# Substitutions in an antibody Fv against an Endozoicomonas DUF397 protein

The starting design was an antibody Fv set against a DUF397 domain-containing protein from Endozoicomonas, possibly just one domain of it. All structures and binding outcomes here are predictions, with no experimental measurements behind them.

Target: MNSYFEKDSHFKKSLACPPCFNVRCVTVAISPNQEVAMRNSSDPQKTTLVFNRDEWDAFIKGVKGGDFDIR

Starting design: VH: QVQLVESGPALVKPTQTLTLTCSFSGFSLTTSGILVSWIRQPPGKALEWLALINSKDEKAYSSSLKTRLTISKDTSKSQVVLTMTNMDPVDTATYYCARGYYDDVNHDLSIDLWGRGTLVTVSS VL: QPVLTQPPSASGTPGQRVTISCSGSSSDKAFYDVSWYQQVPGTAPKLLIYGNDERPSGVPDRFSGSKSATSASLAISGLQSEDEADYYCAAVVDIDNLTLVFGGGTKLTVL

Predicted complex (target, then binder):
């Protein structure tokens, strides 16, 4: 795994995720070499999924297009 | 100079209510992530977390002691107050006031500055 | 009810490497990021490690930490006589009702 994702301080949550004690959020780290990692903040295992730029760009386009909206 | 100082009675009788005041200086309880916590330690025993309060007035309590504890703050006086009801001889301990920091992305809660503690004896 | 378990004692000789474990009980399956505290007898605790492996300013690099989901470890390399103290782990064990728990503590003796 890219060593950039071994630093927990590199993971951030969206501004849409409220700052409170019991918040559960998606967290994301974006490395200088254009890899992206995702975690669930509530997961003490810190399971990390890593994506390249093309995979992430397609995911973001899908999100903005509503592909993953929950009905 | 950054510090926290505990004040309150040194001796309490069983069933009485304990009130402890934490007076802090050199920092303010206004910064996101900063909190004040109370921790106790019976003589010769382990540290036990009691309660905490942050800048947004969010509070948390030890589950086993929750019904006996109340934490509050007075921002204008730079004080945090802990009240503990129905004191018992097993509650004899050194009570610490401490500053902590909570990172809600990683759920990292650390206590980076401790008061000197105040010994509270509960005796009939 | 949530418990973090530490060995009650540990020992080593000057120059050795010593590790102190911190683990969740059967009632506490996993816990979040760990912090470690050193307490010299008669004094207040001092933060030694936070965020599993980060050292505050002024803490020597011979102190190091590591963590998995259910277990954490503090390592002290190049053991010195002044390292004789009690050591406590602490972590959040529940984020729905924010709950900080300390381990039972480990008395480190330098022989």
């Amino acid at each position: 795994m890219n060593s950039y994702f071994e630093k927990d301080s590199h993971f951030k949550k969206s501004l849409a995720c409220p700052p409170c004690f019991n918040v559960r959020c998606v967290t994301v780290a974006i490395s200088p070499n254009q890899e992206v990692a995702m975690r669930n903040s509530s997961d003490p295992q810190k399971t990390t999924l890593v994506f390249n730029r093309d995979e992430w760009d397609a995911f973001i386009k899908g999100v903005k297009g509503g592909d993953f909206d929950i009905r | 100079q950054v510090q926290l100082v505990e004040s309150g009675p040194a001796l309490v009788k069983p069933t009485q209510t304990l009130t402890l005041t934490c007076s802090f200086s050199g920092f303010s309880l206004t910064t996101s992530g900063i909190l004040v916590s109370w921790i106790r330690q019976p003589p010769g025993k382990a540290l036990e977390w009691l309660a905490l309060i942050n800048s947004k007035d969010e509070k948390a309590y030890s589950s086993s002691l929750k019904t006996r504890l109340t934490i509050s703050k007075d921002t204008s006086k730079s004080q945090v107050v802990l009240t503990m009801t129905n004191m018992d001889p097993v509650d004899t301990a050194t009570y610490y006031c401490a500053r902590g920091y909570y990172d809600d992305v990683n759920h990292d809660l650390s206590i980076d500055l401790w008061g000197r503690g105040t010994l509270v004896t509960v005796s009939s | 009810q949530p418990v973090l378990t530490q060995p009650p004692s540990a020992s080593g000789t000057p120059g050795q490497r010593v590790t102190i474990s911190c683990s969740g009980s059967s009632s506490d399956k996993a816990f979040y990021d760990v912090s470690w505290y050193q307490q010299v007898p008669g004094t207040a605790p001092k933060l030694l490690i936070y965020g599993n492996d980060e050292r505050p300013s002024g803490v020597p690099d011979r102190f190091s930490g590591s963590k998995s989901a259910t277990s954490a470890s503090l390592a002290i390399s190049g053991l010195q006589s002044e390292d004789e103290a009690d050591y406590y782990c602490a972590a959040v064990v529940d984020i729905d009702n924010l709950t900080l728990v300390f381990g039972g503590g480990t008395k480190l003796t330098v022989l």

Residues are numbered sequentially along each chain. The Fv sat mainly on target loops. Heavy-chain CDR-H2 and Tyr102 joined light-chain Leu98 around target Phe21, while CDR-H3 extended toward target Asp8, Lys13 and Ser41. The light chain covered target Ser42 and Pro44 and formed salt bridges with target Lys7, Arg24 and Lys46.

Each candidate was built on the running best, initially this design, and compared with it.

## Light-chain Glu54Tyr and Leu98Tyr

Light-chain Glu54 formed the salt bridge with target Lys7, and Leu98 lay against target Phe21. The predicted result of placing tyrosine at both was a loss relative to the running best. Tyr98 still met Phe21, but Tyr54 only grazed target Lys7 and Asp8, and heavy-chain Lys56 lost its hydrogen bond to target Pro19. The missing charge pair may have mattered, though neither substitution was tested alone.

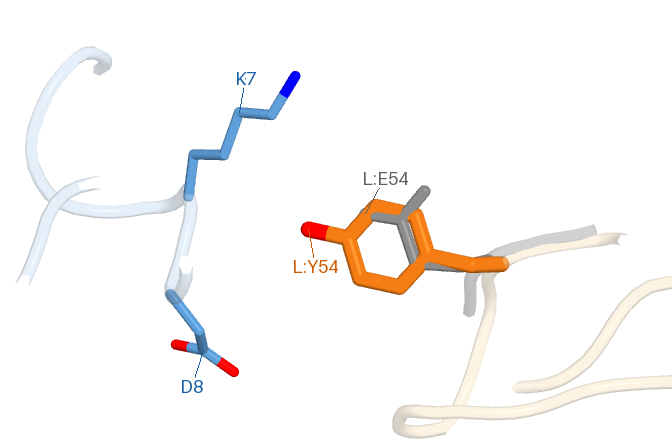
Light-chain Glu54Tyr by target Lys7 and Asp8, with the old side chain gray, the new one orange and target residues blue. Dashes in these pictures mark polar contacts in a single prediction; the description keeps to bonds found in a majority of the models.

## Light-chain Tyr32Arg

Tyr32, in CDR-L1, rested on target Ser42 and Pro44 and hydrogen-bonded to the Ser42 backbone. With arginine there, the modelled binder held the target less firmly. Arg32 bonded to the backbones of Ser41 and Ser42 and kept Pro44, but no longer lay against Ser42. A flexible chain probably covered this loop less well than a flat ring.

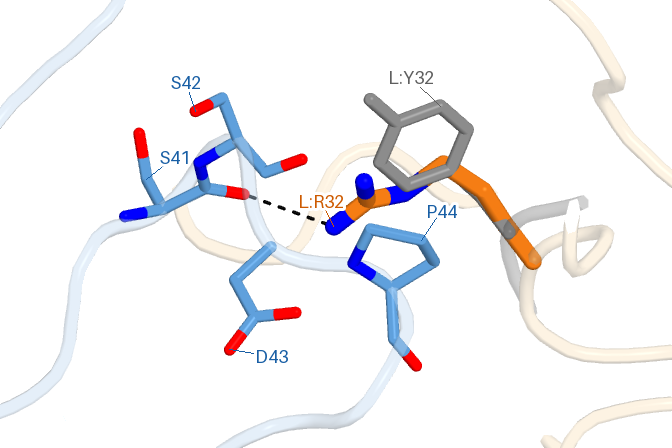
Light-chain Tyr32Arg beside target Ser41 through Pro44.

## Heavy-chain Leu52Asn

Leu52, in CDR-H2, touched target Phe21. Asparagine in its place was predicted to give a poorer binder than the running best. Asn52 made no lasting target contact, suggesting that a small polar amide could not replace leucine against the aromatic ring.

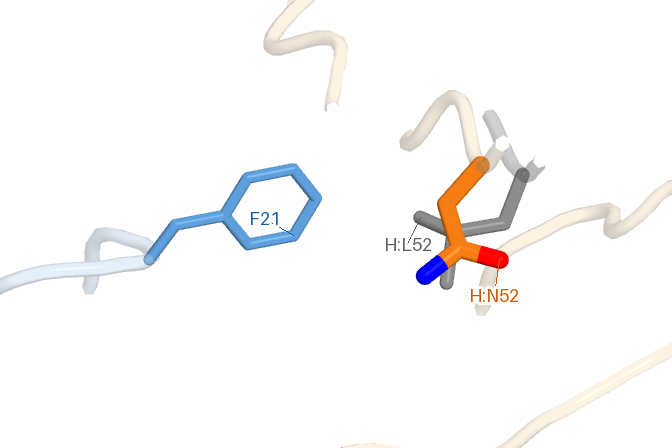
Heavy-chain Leu52Asn near target Phe21.

## Heavy-chain Val105Leu and light-chain Asp33Ser

Heavy-chain Val105 contacted target Phe11, Lys13 and Thr27. Light-chain Asp33 paired with target Lys46, close to the like-charged target Asp8. The two substitutions made for a far worse binder in the model. No reliable complex emerged, so the effects of added bulk and lost charge could not be separated.

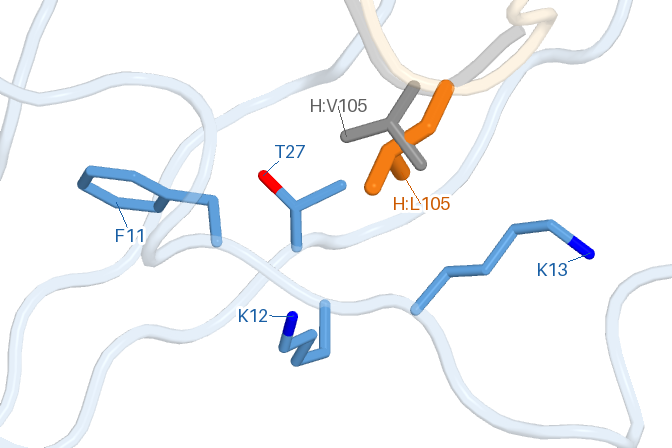
Heavy-chain Val105Leu with target Phe11, Lys12, Lys13 and Thr27.

## Light-chain Tyr32Gly and Leu98Lys

Light-chain Tyr32 covered target Ser42 and Pro44, and Leu98 bordered target Phe21. For this pair of substitutions, predicted binding was much lower. The binder's placement was too uncertain to read contacts. Removing one ring and putting a charge beside another could each have contributed.

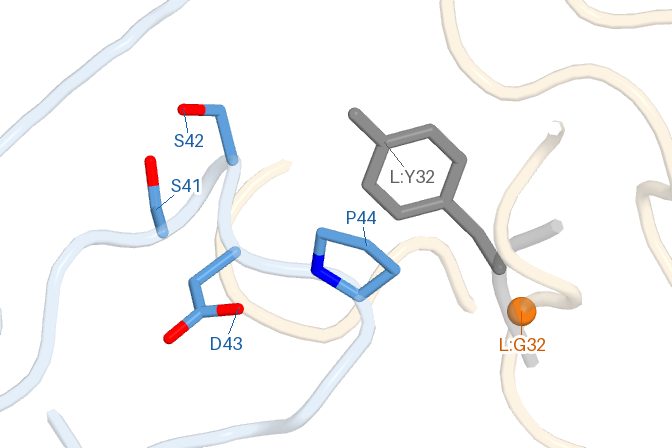
Light-chain Tyr32Gly beside target Ser41 through Pro44.

## Heavy-chain His107Arg and light-chain Tyr32Lys

Heavy-chain His107 and light-chain Tyr32 hydrogen-bonded to the backbones of target Ser41 and Ser42, respectively. Our model estimated that replacing both greatly diminished binding. It found no dependable arrangement, perhaps because long cationic chains fitted poorly where the rings had been.

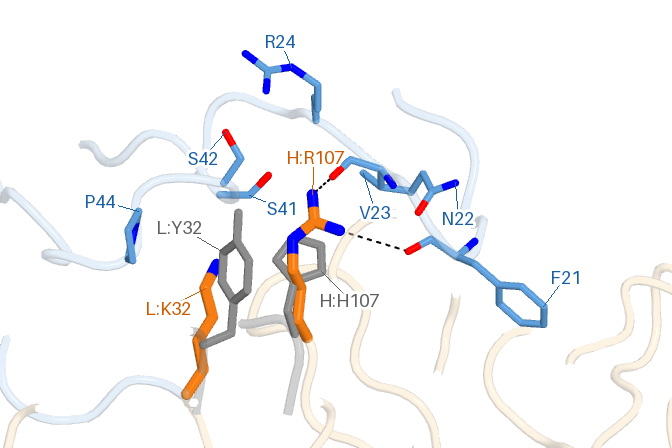
Light-chain Tyr32Lys and heavy-chain His107Arg with target Phe21 through Arg24, Ser41, Ser42 and Pro44.

## Light-chain Leu98Met

Leu98, in CDR-L3, flanked target Phe21. Methionine gave approximate parity in predicted binding, and the running best was retained. Met98 made the same contact, so a similarly sized nonpolar side chain apparently served about as well.

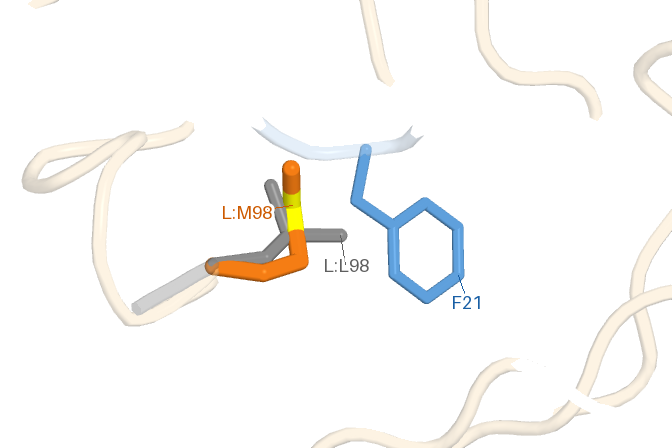
Light-chain Leu98Met against target Phe21.

## Heavy-chain Asp104Arg and Asn106Val

In CDR-H3, Asp104 formed a salt bridge with target Lys13 and touched target Val23, while Asn106 bonded to the backbone of target Asp8. With both replaced, the binder was expected to hold the target far less firmly. The complex could not be placed with confidence. Charge reversal near Lys13 and loss of the bonding amide were both plausible causes.

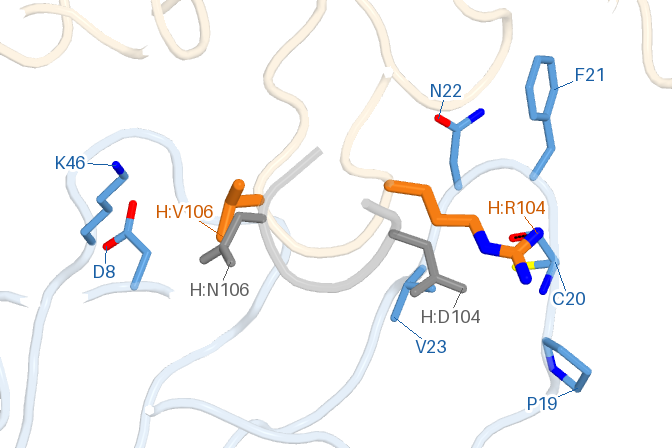
Heavy-chain Asp104Arg and Asn106Val with target Asp8, Pro19 through Val23, and Lys46.

## Heavy-chain Lys56Leu and light-chain Asn52Arg

Heavy-chain Lys56 hydrogen-bonded to the backbone of target Pro19, and light-chain Asn52 only brushed target Asp8 and Lys46. This candidate was predicted to bind better and became the running best, carrying both substitutions forward.

Leu56 settled against Pro19, a natural nonpolar pairing, whereas Arg52 lay near the like-charged target Arg39. Heavy-chain Glu58 gained a bond to the backbone of target Phe21, and heavy-chain His107 traded its Ser41 bond for the backbones of target Phe21 and Val23. A closer fit along this loop may explain the gain, but neither substitution can be credited alone.

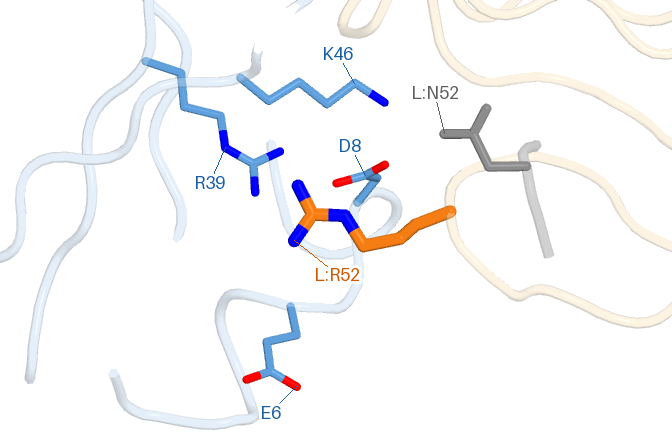
Light-chain Asn52Arg near target Glu6, Asp8, Arg39 and Lys46.

## Heavy-chain Asn106Leu and light-chain Asp33Glu

Heavy-chain Asn106 touched target Asp8 and bonded to its backbone, while light-chain Asp33 paired with target Lys46. Together the substitutions made for a much worse predicted binder. Glu33 preserved the salt bridge, but Leu106 met Asp8 without a hydrogen bond. Heavy-chain Val105 and His107 also lost contact with target Phe11 and Ser41, respectively, hinting that CDR-H3 had shifted.

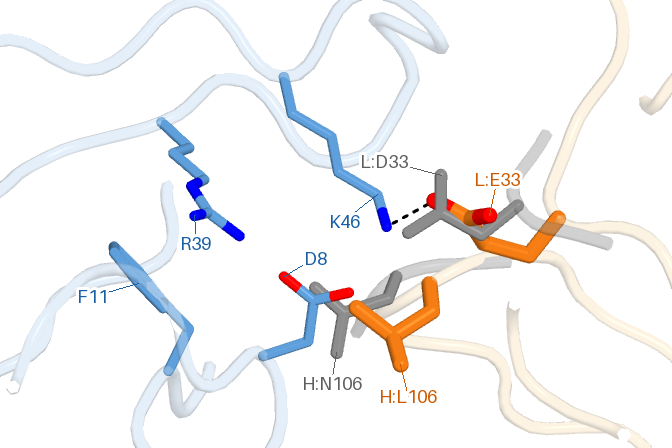
Light-chain Asp33Glu and heavy-chain Asn106Leu with target Asp8, Phe11, Arg39 and Lys46.

## Heavy-chain Glu58Trp and His107Ile

Heavy-chain Glu58 lay against target Cys20 and Phe21 and bonded to the Phe21 backbone. His107 bonded to the backbones of target Phe21 and Val23 and touched Val23 and Ser41. For the double substitution, computed binding was lower. Trp58 kept the surface contacts, but Ile107 scarcely reached Ser41. Both positions lost their backbone bonds, as did heavy-chain Tyr102, which probably loosened the hold on the Phe21 loop.

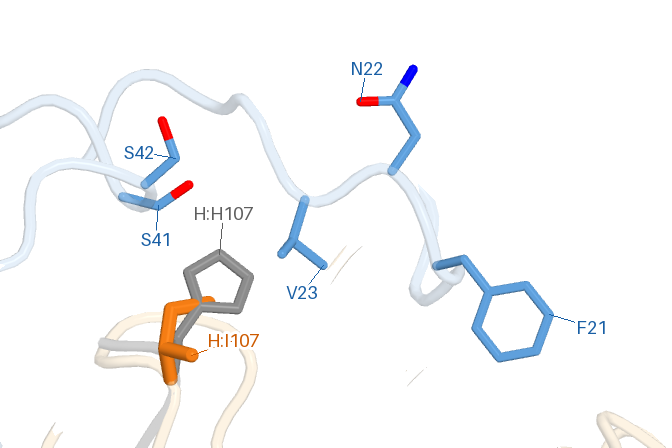
Heavy-chain His107Ile with target Phe21, Asn22, Val23, Ser41 and Ser42.

## Heavy-chain Asp104Glu and light-chain Tyr32Leu

Heavy-chain Asp104 paired with target Lys13 and touched Val23, while light-chain Tyr32 covered target Ser42 and Pro44. Our model estimated that these substitutions diminished binding. Glu104 lay against target Cys20, Phe21 and Val23 without the salt bridge, and Leu32 found no stable partner. Heavy-chain Leu52, Asn54 and Leu56 also lost their contacts with the Phe21 loop. New contacts elsewhere apparently did not compensate.

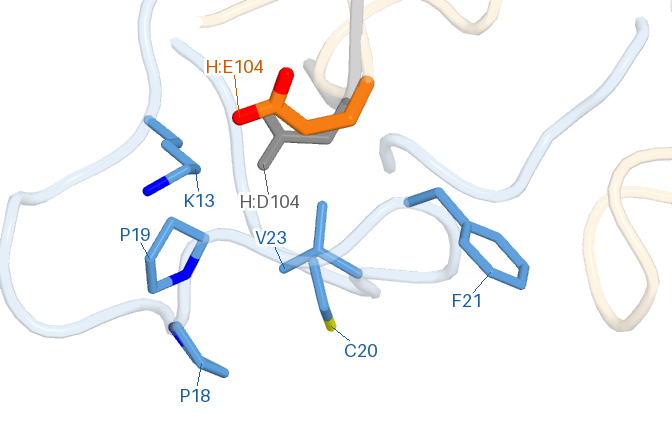
Heavy-chain Asp104Glu with target Lys13, Pro18 through Phe21, and Val23.

## Heavy-chain His107Phe

His107 bonded to the backbones of target Phe21 and Val23. With phenylalanine as the only change, the predicted result was a loss relative to the running best. Phe107 touched target Arg24, Ser41 and Ser42 but formed no hydrogen bonds. Histidine's ring nitrogens therefore seemed to supply something that aromatic bulk could not.

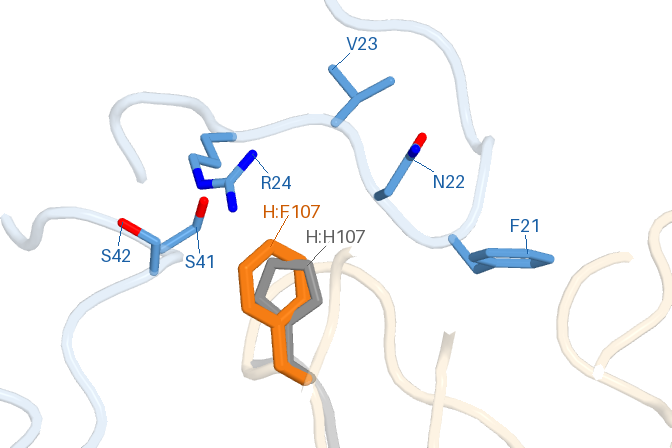
Heavy-chain His107Phe with target Phe21 through Arg24, Ser41 and Ser42.

## Light-chain Tyr32Glu

Tyr32 still lay across target Ser42 and Pro44, bonded to the Ser42 backbone. With glutamate, the modelled binder held the target far less firmly. Glu32 kept only Pro44, and light-chain Ile95 lost touch with target Asn22 and Arg24. Since arginine had also fared poorly, the missing tyrosine ring seemed a likelier common cause than the sign of the charge.

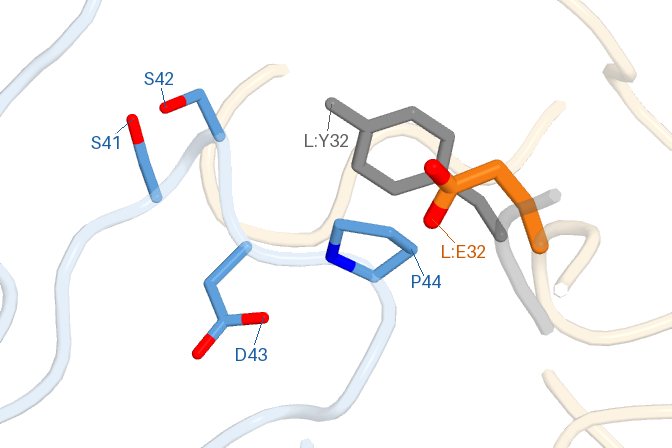
Light-chain Tyr32Glu beside target Ser41 through Pro44.

## Heavy-chain Asn54Leu and Val105Asn

Heavy-chain Asn54 touched target Phe21, and Val105 contacted target Phe11, Lys13 and Thr27. The candidate was likely a poorer binder than the running best, according to the model. Leu54 kept Phe21, while Asn105 met target Phe11 and Lys12 and bonded to the Lys13 backbone. However, heavy-chain Leu52, Leu56 and Glu58 lost contacts along target Pro19 to Phe21. That disturbance may explain the result, though either substitution could have caused it.

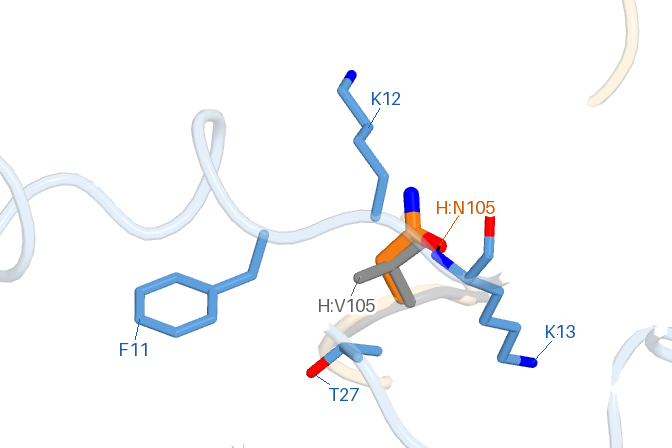
Heavy-chain Val105Asn with target Phe11, Lys12, Lys13 and Thr27.

## Heavy-chain Asn106Glu

Asn106 rested against target Asp8 and bonded to its backbone. Glutamate made for a worse binder in the prediction. Glu106 gained a salt bridge with target Lys46, but heavy-chain Asp108 lost its own bridge to that lysine. The new carboxylate also sat near Asp8 without bonding to its backbone. As with leucine here, losing that hydrogen bond was a plausible cost.

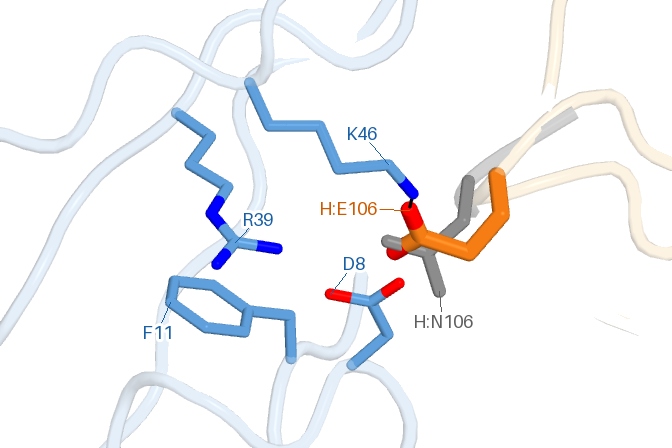
Heavy-chain Asn106Glu with target Asp8, Phe11, Arg39 and Lys46.

## Heavy-chain Val105Asp

Val105 contacted target Phe11, Lys13 and Thr27. For aspartate, predicted binding was higher, and the substitution was kept. Asp105 gave up Phe11 and Thr27, lay against target Lys12 and bonded to the Lys13 backbone. Asparagine had made that bond too, in a candidate clouded by a second substitution. A negative charge beside these lysines may have helped, although Asp105 showed no salt bridge.

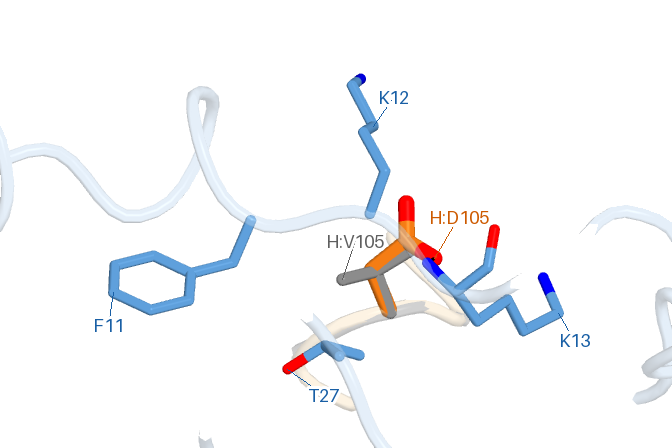
Heavy-chain Val105Asp with target Phe11, Lys12, Lys13 and Thr27.

## The final design

The best design overall carried heavy-chain Lys56Leu and Val105Asp with light-chain Asn52Arg.

Final design: VH: QVQLVESGPALVKPTQTLTLTCSFSGFSLTTSGILVSWIRQPPGKALEWLALINSLDEKAYSSSLKTRLTISKDTSKSQVVLTMTNMDPVDTATYYCARGYYDDDNHDLSIDLWGRGTLVTVSS VL: QPVLTQPPSASGTPGQRVTISCSGSSSDKAFYDVSWYQQVPGTAPKLLIYGRDERPSGVPDRFSGSKSATSASLAISGLQSEDEADYYCAAVVDIDNLTLVFGGGTKLTVL

It was predicted to bind far better than the start, with moderate confidence in the interface. In this complex, light-chain Arg52 formed a salt bridge with target Asp8, though it also lay near the like-charged target Lys46.

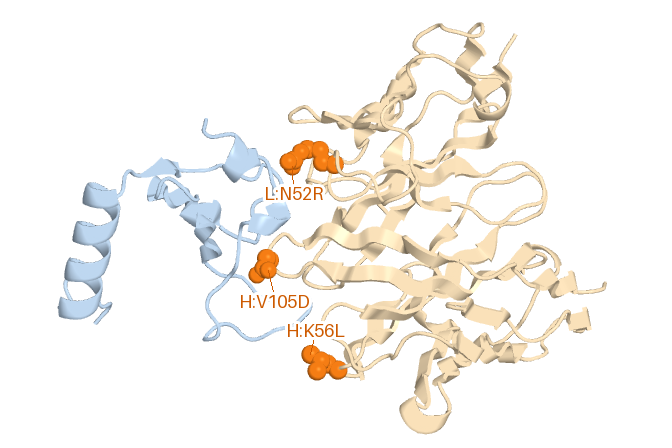
The whole final complex, with the target pale blue, the binder pale orange and side chains that differ from the start as orange spheres.

## What this target wants from a binder

Around target Pro19 and Phe21, the predictions favor nonpolar side chains: leucine at heavy-chain 52 and leucine or methionine at light-chain 98. Leucine at heavy-chain 56 was favored too, but only tested together with arginine at light-chain 52.

They also favor side chains that bond to the target's backbone. Heavy-chain His107 and Asn106 and light-chain Tyr32 had no successful replacement, and heavy-chain Glu58 and Tyr102 added bonds at Phe21. Aspartate was preferred to valine at heavy-chain 105, beside target Lys12 and Lys13. Acidic partners remained at target Lys7, Lys13, Arg24 and Lys46, although their individual worth was not isolated.

The predictions argue against swapping light-chain Tyr32 for a charged side chain, putting a small polar residue at heavy-chain 52, or trading the backbone hydrogen bonds of CDR-H3 for nonpolar bulk or a competing salt bridge.